The starting design is an antibody Fv modelled against a RelE/ParE family toxin from a type II toxin-antitoxin system of Hyphomicrobium sp.

Target sequence: MRIEFAAAAERELDEVVSYFEARRPGLGLAFAAEVASAVARIEQYPNARQSLSGGTRRCLLRKFEYGLVYQVRGDVATVYAVMHLRRRPTYWRSRLDTK

Starting design: VH: QVQLQQSGAELVKPGASVKLSCKASGYDLIFSSFYWVKQRPGQGLEWIGEIDDLDDKTNFNEKFKSKATLTVDKSSSTAYMQLSSLTSEDSAVYYCTRYNGYYYWGQGTLVTVSA VL: DIQMTQSPASLSVSVGETVTITCRASENIENLLAWYQQKQGKSPQLLVYAADKLKDGVPSRFSGSGSGTQYSLKINSLQSEDFGSYYCQHFFDDPLTFGGGTKLEIK

Co-folded model of the target and the binder:
Amino acid sequence: MRIEFAAAAERELDEVVSYFEARRPGLGLAFAAEVASAVARIEQYPNARQSLSGGTRRCLLRKFEYGLVYQVRGDVATVYAVMHLRRRPTYWRSRLDTK
Amino acid sequence: QVQLQQSGAELVKPGASVKLSCKASGYDLIFSSFYWVKQRPGQGLEWIGEIDDLDDKTNFNEKFKSKATLTVDKSSSTAYMQLSSLTSEDSAVYYCTRYNGYYYWGQGTLVTVSA
Amino acid sequence: DIQMTQSPASLSVSVGETVTITCRASENIENLLAWYQQKQGKSPQLLVYAADKLKDGVPSRFSGSGSGTQYSLKINSLQSEDFGSYYCQHFFDDPLTFGGGTKLEIK
Repeated sequence: MRIEFAAAAERELDEVVSYFEARRPGLGLAFAAEVASAVARIEQYPNARQSLSGGTRRCLLRKFEYGLVYQVRGDVATVYAVMHLRRRPTYWRSRLDTK
Repeated sequence: QVQLQQSGAELVKPGASVKLSCKASGYDLIFSSFYWVKQRPGQGLEWIGEIDDLDDKTNFNEKFKSKATLTVDKSSSTAYMQLSSLTSEDSAVYYCTRYNGYYYWGQGTLVTVSA
Repeated sequence: DIQMTQSPASLSVSVGETVTITCRASENIENLLAWYQQKQGKSPQLLVYAADKLKDGVPSRFSGSGSGTQYSLKINSLQSEDFGSYYCQHFFDDPLTFGGGTKLEIK
């Protein structure tokens, strides 16, 4: 299983990491580590996570109020959002239309 | 909790433009969208569009795509909507909203277009 | 675009009655629906979010229900302060359209 990030999700990751690092040195690194841990769980068990609409799934981070929204097609899982769980639940849906 | 403070009432002439503001404060998300809503006197609510303060991406109701321009200043948590080529049909109260678990509403800005 | 059909458009009722307002979406909106109350001259106020979750501070005589394409707002034992306009809105996909509204008037 190959994991990739859509451009919008990559921007989200970068912005959130920068935000946490600005709040406290090392906090952005802790967030990135939690994202990496979630990516590893998706890679190992791509279909075990909660299903969402549009053929997507969400893998929650353990220590942050975030989740990775992703879709599996063939041997590739694409992450479309690094989502704060208090955002509008479907704000990322327009990202599914971009290739 | 999130609070949305909108700019004051506007009295403008037909053909002019107006720029409305909406400032978010309180316990807010790092990134979220600002939404704009129109209500003419005695009429229902119309969704105008949104702007995501993460990447400035906008989405519009097609009805308003040529009427409204949305911008956001992340550093001040302030969203702006410019309405162009004003006509009497643009006389309305304009609301901003923001999502943080659910929708929060500003107090509204009355725009009156009068010759 | 998802169309929201709200009914009734108006309702004339007495204090103490039970009222049900409905919204039908043209497609499944997965419970991503809010109900608002608007009193004349005021901004809309959130009553219910996620179809059935009551906002803190909203009286328990209000309740939301439904799933898929059919949603309802119920007001038990109507009070004098409940008169005004009511709107539903979906937040499933852009544009985030509103129902046409229901004006609740004193009989």

Every structure and effect described here comes from computational prediction, with nothing measured in a lab. Numbering is sequential along each chain, and binder residues are marked heavy or light.

The Fv gathers around an arginine-rich target loop. Heavy Y99 lies against target R86, R87 and R88, while heavy N100 and G101 hydrogen-bond to target R86. Salt bridges join heavy D52 to target R87, and heavy E50 and light D94 to target R88. Light L32, F91 and F92 cover target R88 to T90. On a nearby helix, heavy I30, F31 and L54 rest against target E12, E15, V16 and Y19, and heavy D55 pairs with target R11. This design is the first reference, the running best against which a trial is compared.

## Trial 1: heavy S33K

Heavy S33K in CDR-H1 sharply decreases predicted affinity. The serine only grazes target R87, and the lysine variant cannot be placed reliably. A positive charge beside that arginine is probably repelled.

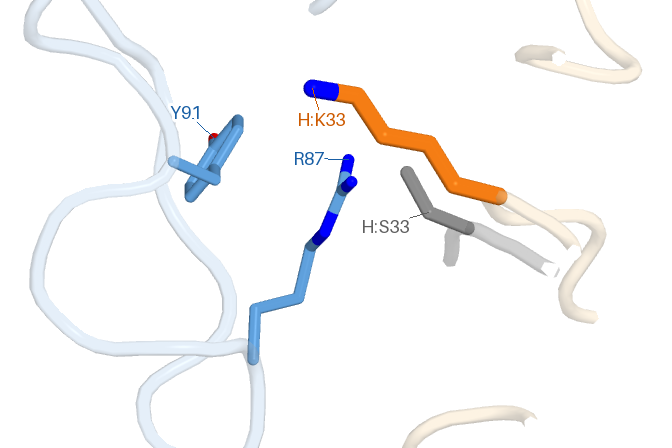
Heavy S33K is laid onto the reference pose, with the old side chain gray, the new one orange, and target R87 and Y91 blue. These views use one predicted model apiece and draw its polar contacts as dashes; the text follows the consensus of the predictions, so the two can differ.

## Trial 2: heavy L54R, light F91Q

With heavy L54R and light F91Q, predicted affinity is far lower. The CDR-H2 leucine lies against target E12 and E15, and the CDR-L3 phenylalanine against target R88. No dependable pose remains, and losing either nonpolar side chain could be responsible.

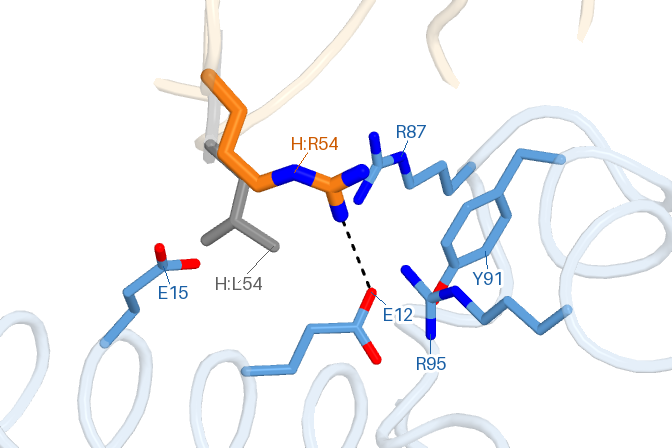
Heavy L54R is shown with target E12, E15 and R87.

## Trial 3: heavy D52Y

Predicted affinity decreases steeply with heavy D52Y in CDR-H2. Tyrosine cannot reproduce the aspartate's salt bridge to target R87, and the binding pose becomes uncertain. The lost charge is a likely cause, though added bulk may contribute.

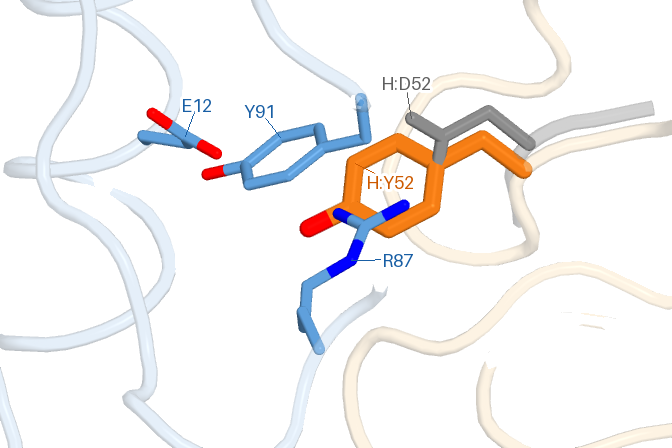
Heavy D52Y is overlaid on the reference pose near target E12, R87 and Y91.

## Trial 4: heavy F31L, light F91P

Combining heavy F31L with light F91P gives much lower predicted affinity. The changes remove aromatic rings from target E15 and V16 and from target R88, respectively, leaving no trustworthy pose. Proline might also distort the backbone that bonds to target T90, but the effects cannot be separated.

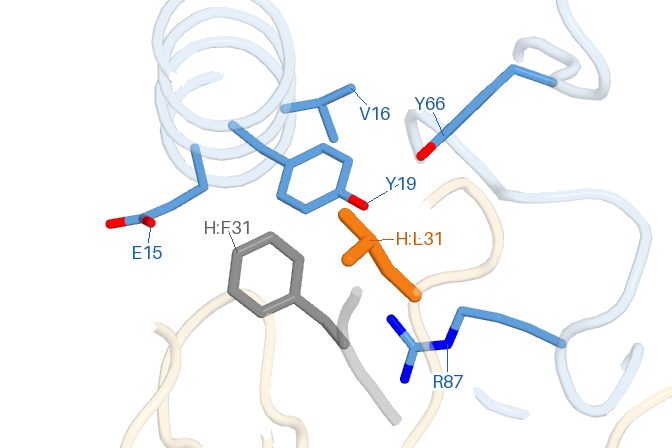
Heavy F31L appears beside target E15, V16 and Y19.

## Trial 5: heavy L54D

Heavy L54D alone greatly decreases predicted affinity. Aspartate replaces the leucine resting on target E12 and E15, and the complex no longer models convincingly. Those glutamates may repel it, but arginine also fares badly here, albeit in a pair, so nonpolar packing may be what matters.

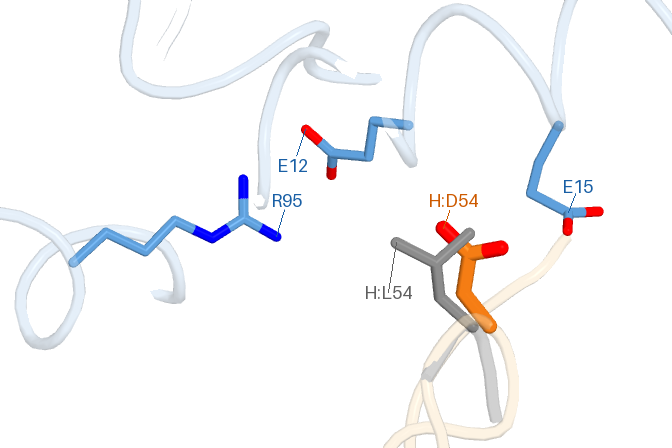
Heavy L54D is superimposed on the reference pose with target E12, E15 and R95.

## Trial 6: heavy S32R

Predicted affinity is far lower with heavy S32R. This CDR-H1 serine just brushes target R87, and the variant has no reliable placement. Arginine plausibly brings too much bulk, an unwelcome charge, or both.

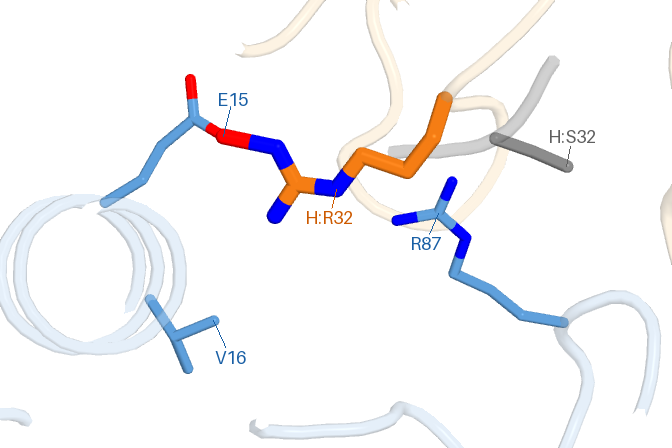
Heavy S32R is drawn with target E15, V16 and R87.

## Trial 7: heavy N100G, heavy G101Q

Together, heavy N100G and G101Q cause a large decrease in predicted affinity. Both original CDR-H3 residues hydrogen-bond to target R86, the glycine backbone to backbone. With no credible new pose, the cause could be the missing asparagine side chain or a loop shape that needs glycine at heavy 101.

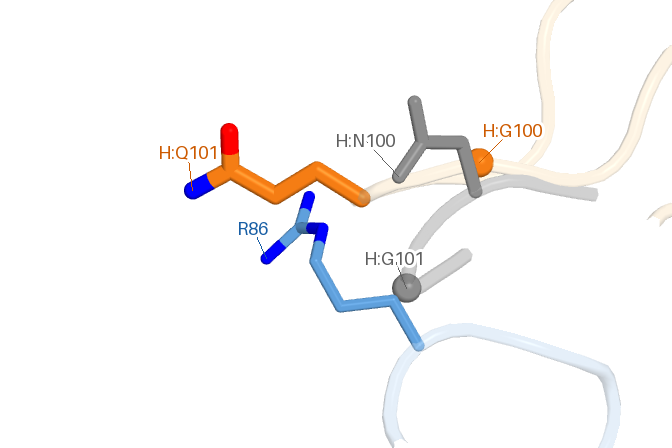
Heavy N100G and G101Q are laid onto the reference pose beside target R86.

## Trial 8: heavy D55W, heavy N100R

Heavy D55W with heavy N100R leaves predicted affinity much lower. The first removes the CDR-H2 acid that pairs with target R11, and the second puts a positive charge where asparagine bonds to target R86. Either could explain why the Fv finds no clear position.

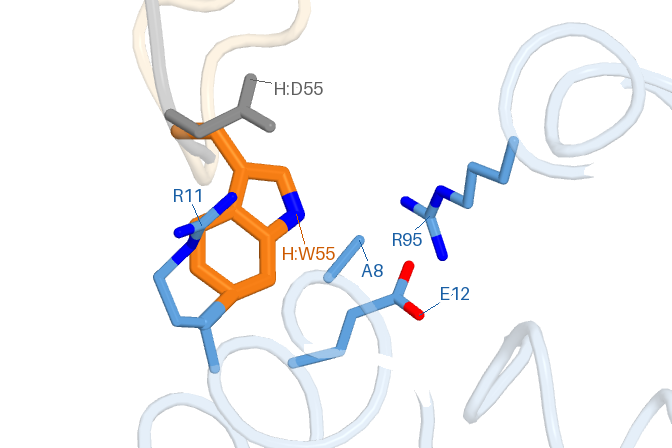
Heavy D55W is shown near target A8, R11 and E12.

## Trial 9: heavy F31M

Predicted affinity decreases sharply with heavy F31M. Phenylalanine covers target E15 and V16, whereas the methionine variant yields no dependable pose. Hydrophobicity alone seems insufficient, and this helix surface may need a broad, rigid ring.

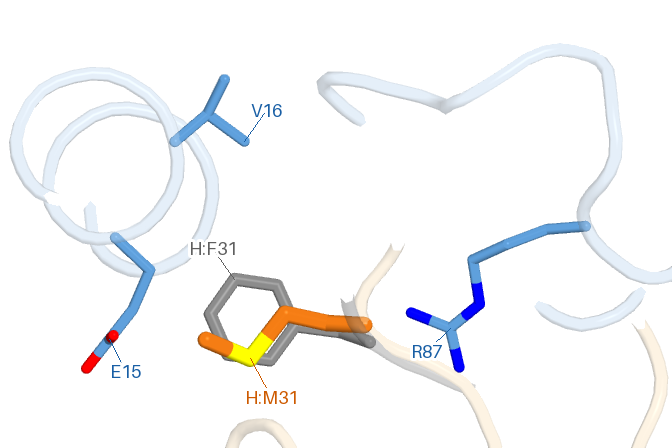
Heavy F31M appears with target E15, V16 and R87.

## Trial 10: light L32T

Light L32T in CDR-L1 leaves predicted affinity essentially unchanged. Leucine's packing against target P89 gives way to a glancing contact with target T90. Elsewhere, heavy L29 leaves target H84, R86 and R87, and heavy I30 takes over the first two. The light-chain leucine looks dispensable, but the starting design remains the reference.

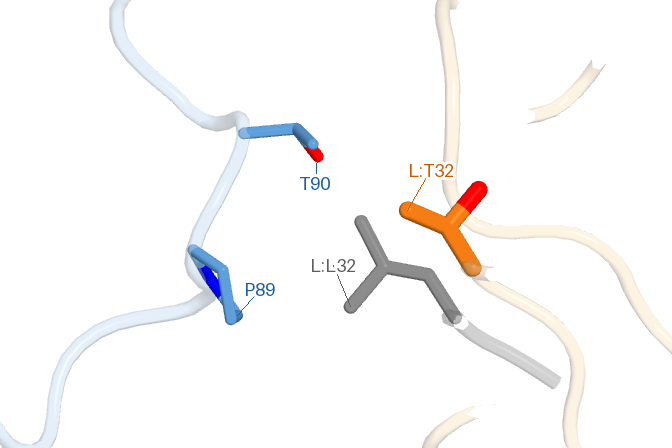
Light L32T is drawn beside target P89 and T90.

## Trial 11: heavy S33G, heavy Y35F

With heavy S33G and Y35F, predicted affinity is lower. Glycine skims target R87 much as serine does, and neither ring at heavy 35 steadily contacts the target. The contacts do not explain the decrease.

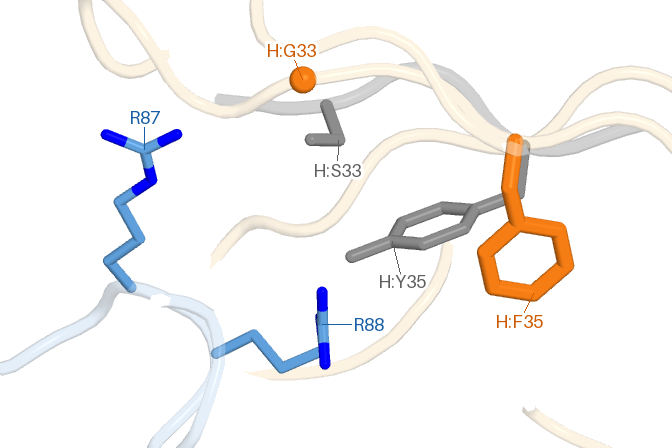
Heavy S33G and Y35F are shown with target R87 and R88.

## Trial 12: light F91Y

Light F91Y increases predicted affinity. The ring still lies against target R88, while the backbone hydrogen bond moves from target T90 to R88, and heavy E50 loses its salt bridge to that arginine. Tyrosine may seat the target loop better, although no bond from its hydroxyl to the target is evident. This variant becomes the reference.

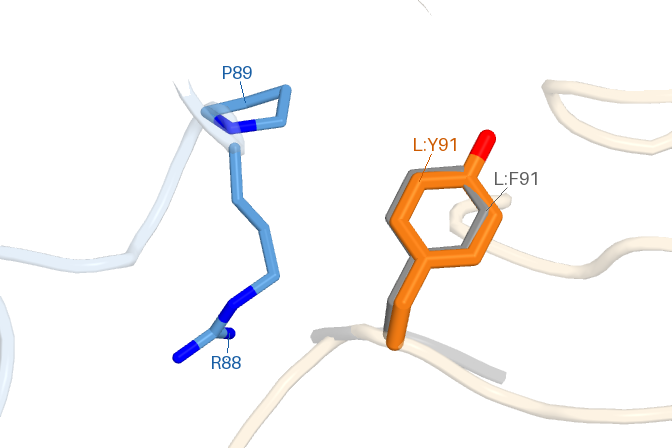
Light F91Y appears next to target R88 and P89.

## Trial 13: heavy S33E

Predicted affinity is higher with heavy S33E. Where serine hardly reaches target R87, glutamate forms salt bridges with both target R87 and R88. Heavy E50 also regains its bridge to target R88, while heavy Y99 loses contact with target P89. Given lysine's opposite effect, charge complementarity is the likely explanation. The change joins light F91Y in the reference.

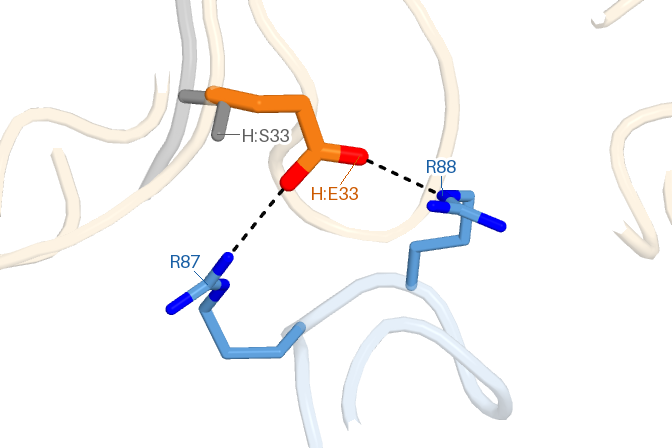
Heavy S33E is drawn with target R87 and R88.

## Trial 14: heavy F31W, light Y91D

Pairing heavy F31W with light Y91D greatly decreases predicted affinity. Tryptophan extends the contact from target E15 to E12 and V16, but aspartate gives up the packing on target R88, and its backbone bonds to target T90 instead. Salt bridges from heavy E33 to target R88 and heavy D52 to target R87 also disappear. A weaker hold on the arginine loop may be the cause, though neither change is isolated.

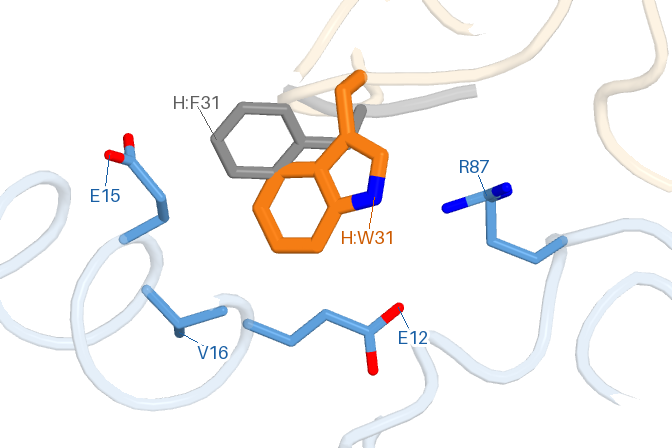
Heavy F31W is shown among target E12, E15, V16 and R87.

## Trial 15: heavy Y99E

Heavy Y99E in CDR-H3 makes predicted affinity far lower. Tyrosine spans target R86, R87 and R88, and with glutamate the Fv cannot be positioned reliably. Aromatic rings pack well against arginine, and a complementary charge apparently cannot replace that surface here.

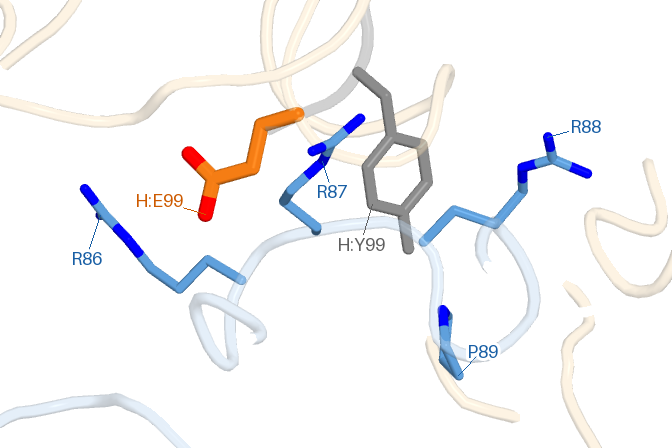
Heavy Y99E appears alongside target R86, R87, R88 and P89.

## Trial 16: heavy Y103S, light L32M

Predicted affinity decreases with heavy Y103S and light L32M. Serine loses the CDR-H3 tyrosine's faint contact with target R88, and methionine keeps target T90 but loses P89. Light F92 also drops its backbone bond to target R88. New contacts from heavy Y35 to target R88 and light E30 to target S53 seem not to compensate, and either change may be responsible.

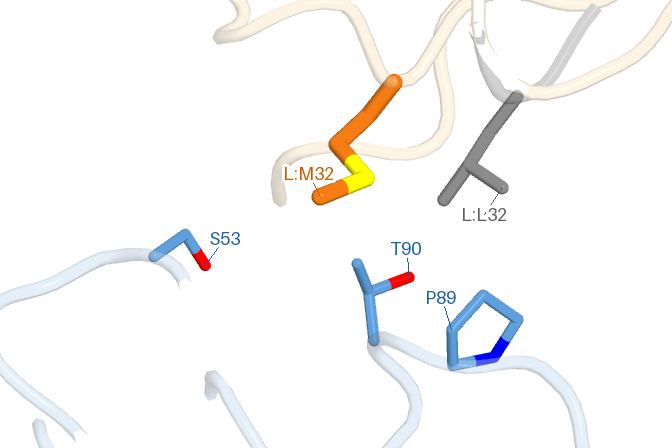
Light L32M is drawn near target S53, P89 and T90.

## Trial 17: heavy N100D

With heavy N100D, predicted affinity stays about level. Asparagine's hydrogen bonds to target R86 are exchanged for packing and a salt bridge with the same residue. The trade appears even, and the change is not kept.

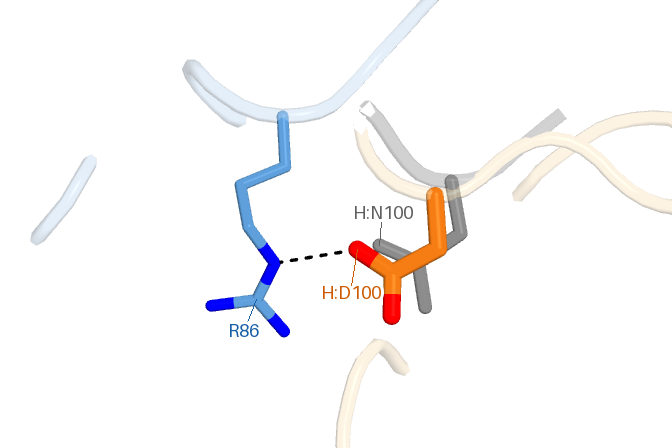
Heavy N100D is shown beside target R86.

## Trial 18: heavy D52E, light D94P

Heavy D52E and light D94P together increase predicted affinity. The longer acid keeps the salt bridge to target R87, while the CDR-L3 proline gives up the bridge to target R88 and only grazes it. Light D93 gains packing on target R93, and light L96 leaves target R88. Better reach or a stiffer loop could explain the gain, but neither change is tested alone. Both are kept.

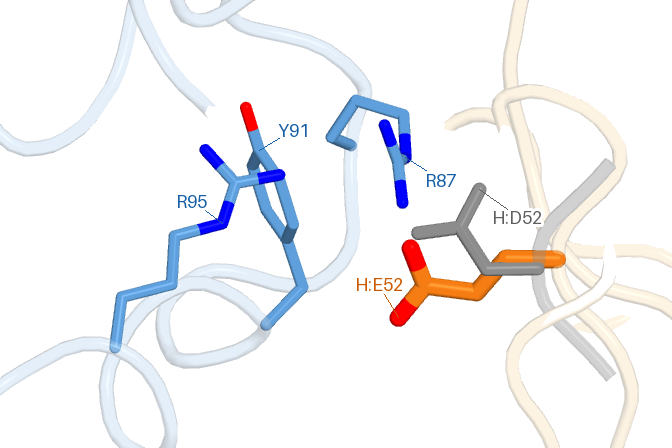
Heavy D52E appears with target R87, Y91 and R95.

## What the predictions favor

The best design carries heavy S33E and D52E with light F91Y and D94P. Its interface is confidently modelled, and its predicted affinity is far higher than the starting design's.

Final design: VH: QVQLQQSGAELVKPGASVKLSCKASGYDLIFSEFYWVKQRPGQGLEWIGEIEDLDDKTNFNEKFKSKATLTVDKSSSTAYMQLSSLTSEDSAVYYCTRYNGYYYWGQGTLVTVSA VL: DIQMTQSPASLSVSVGETVTITCRASENIENLLAWYQQKQGKSPQLLVYAADKLKDGVPSRFSGSGSGTQYSLKINSLQSEDFGSYYCQHYFDPPLTFGGGTKLEIK

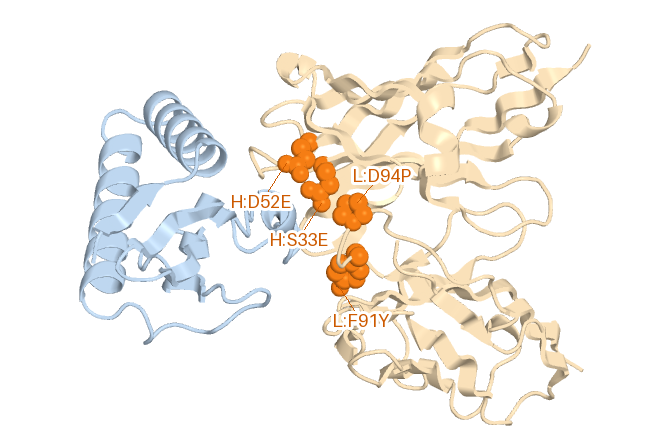
The whole final complex shows the target in pale blue, the binder in pale orange, and side chains that differ from the start as orange spheres.

The predictions favor surrounding target R86 to R88 with both acids and aromatic rings, each in its own place. Glutamate suits heavy 33 and an acid suits heavy 52, while heavy 99 and light 91 favor tyrosine. At target R86, heavy 100 accepts asparagine or aspartate beside the backbone bond from heavy G101. On the target helix, phenylalanine at heavy 31 and leucine at heavy 54 are worth preserving. There is more freedom at light 32, which tolerates threonine, and at light 94, which accepts proline at least alongside heavy D52E.

The predictions argue against positive charge at heavy 32 or 33, an acid at heavy 54, and trading the rings at heavy 31 or 99 for flexible or charged side chains. They favor adding negative charge where it can reach the target's arginines while leaving the aromatic packing in place.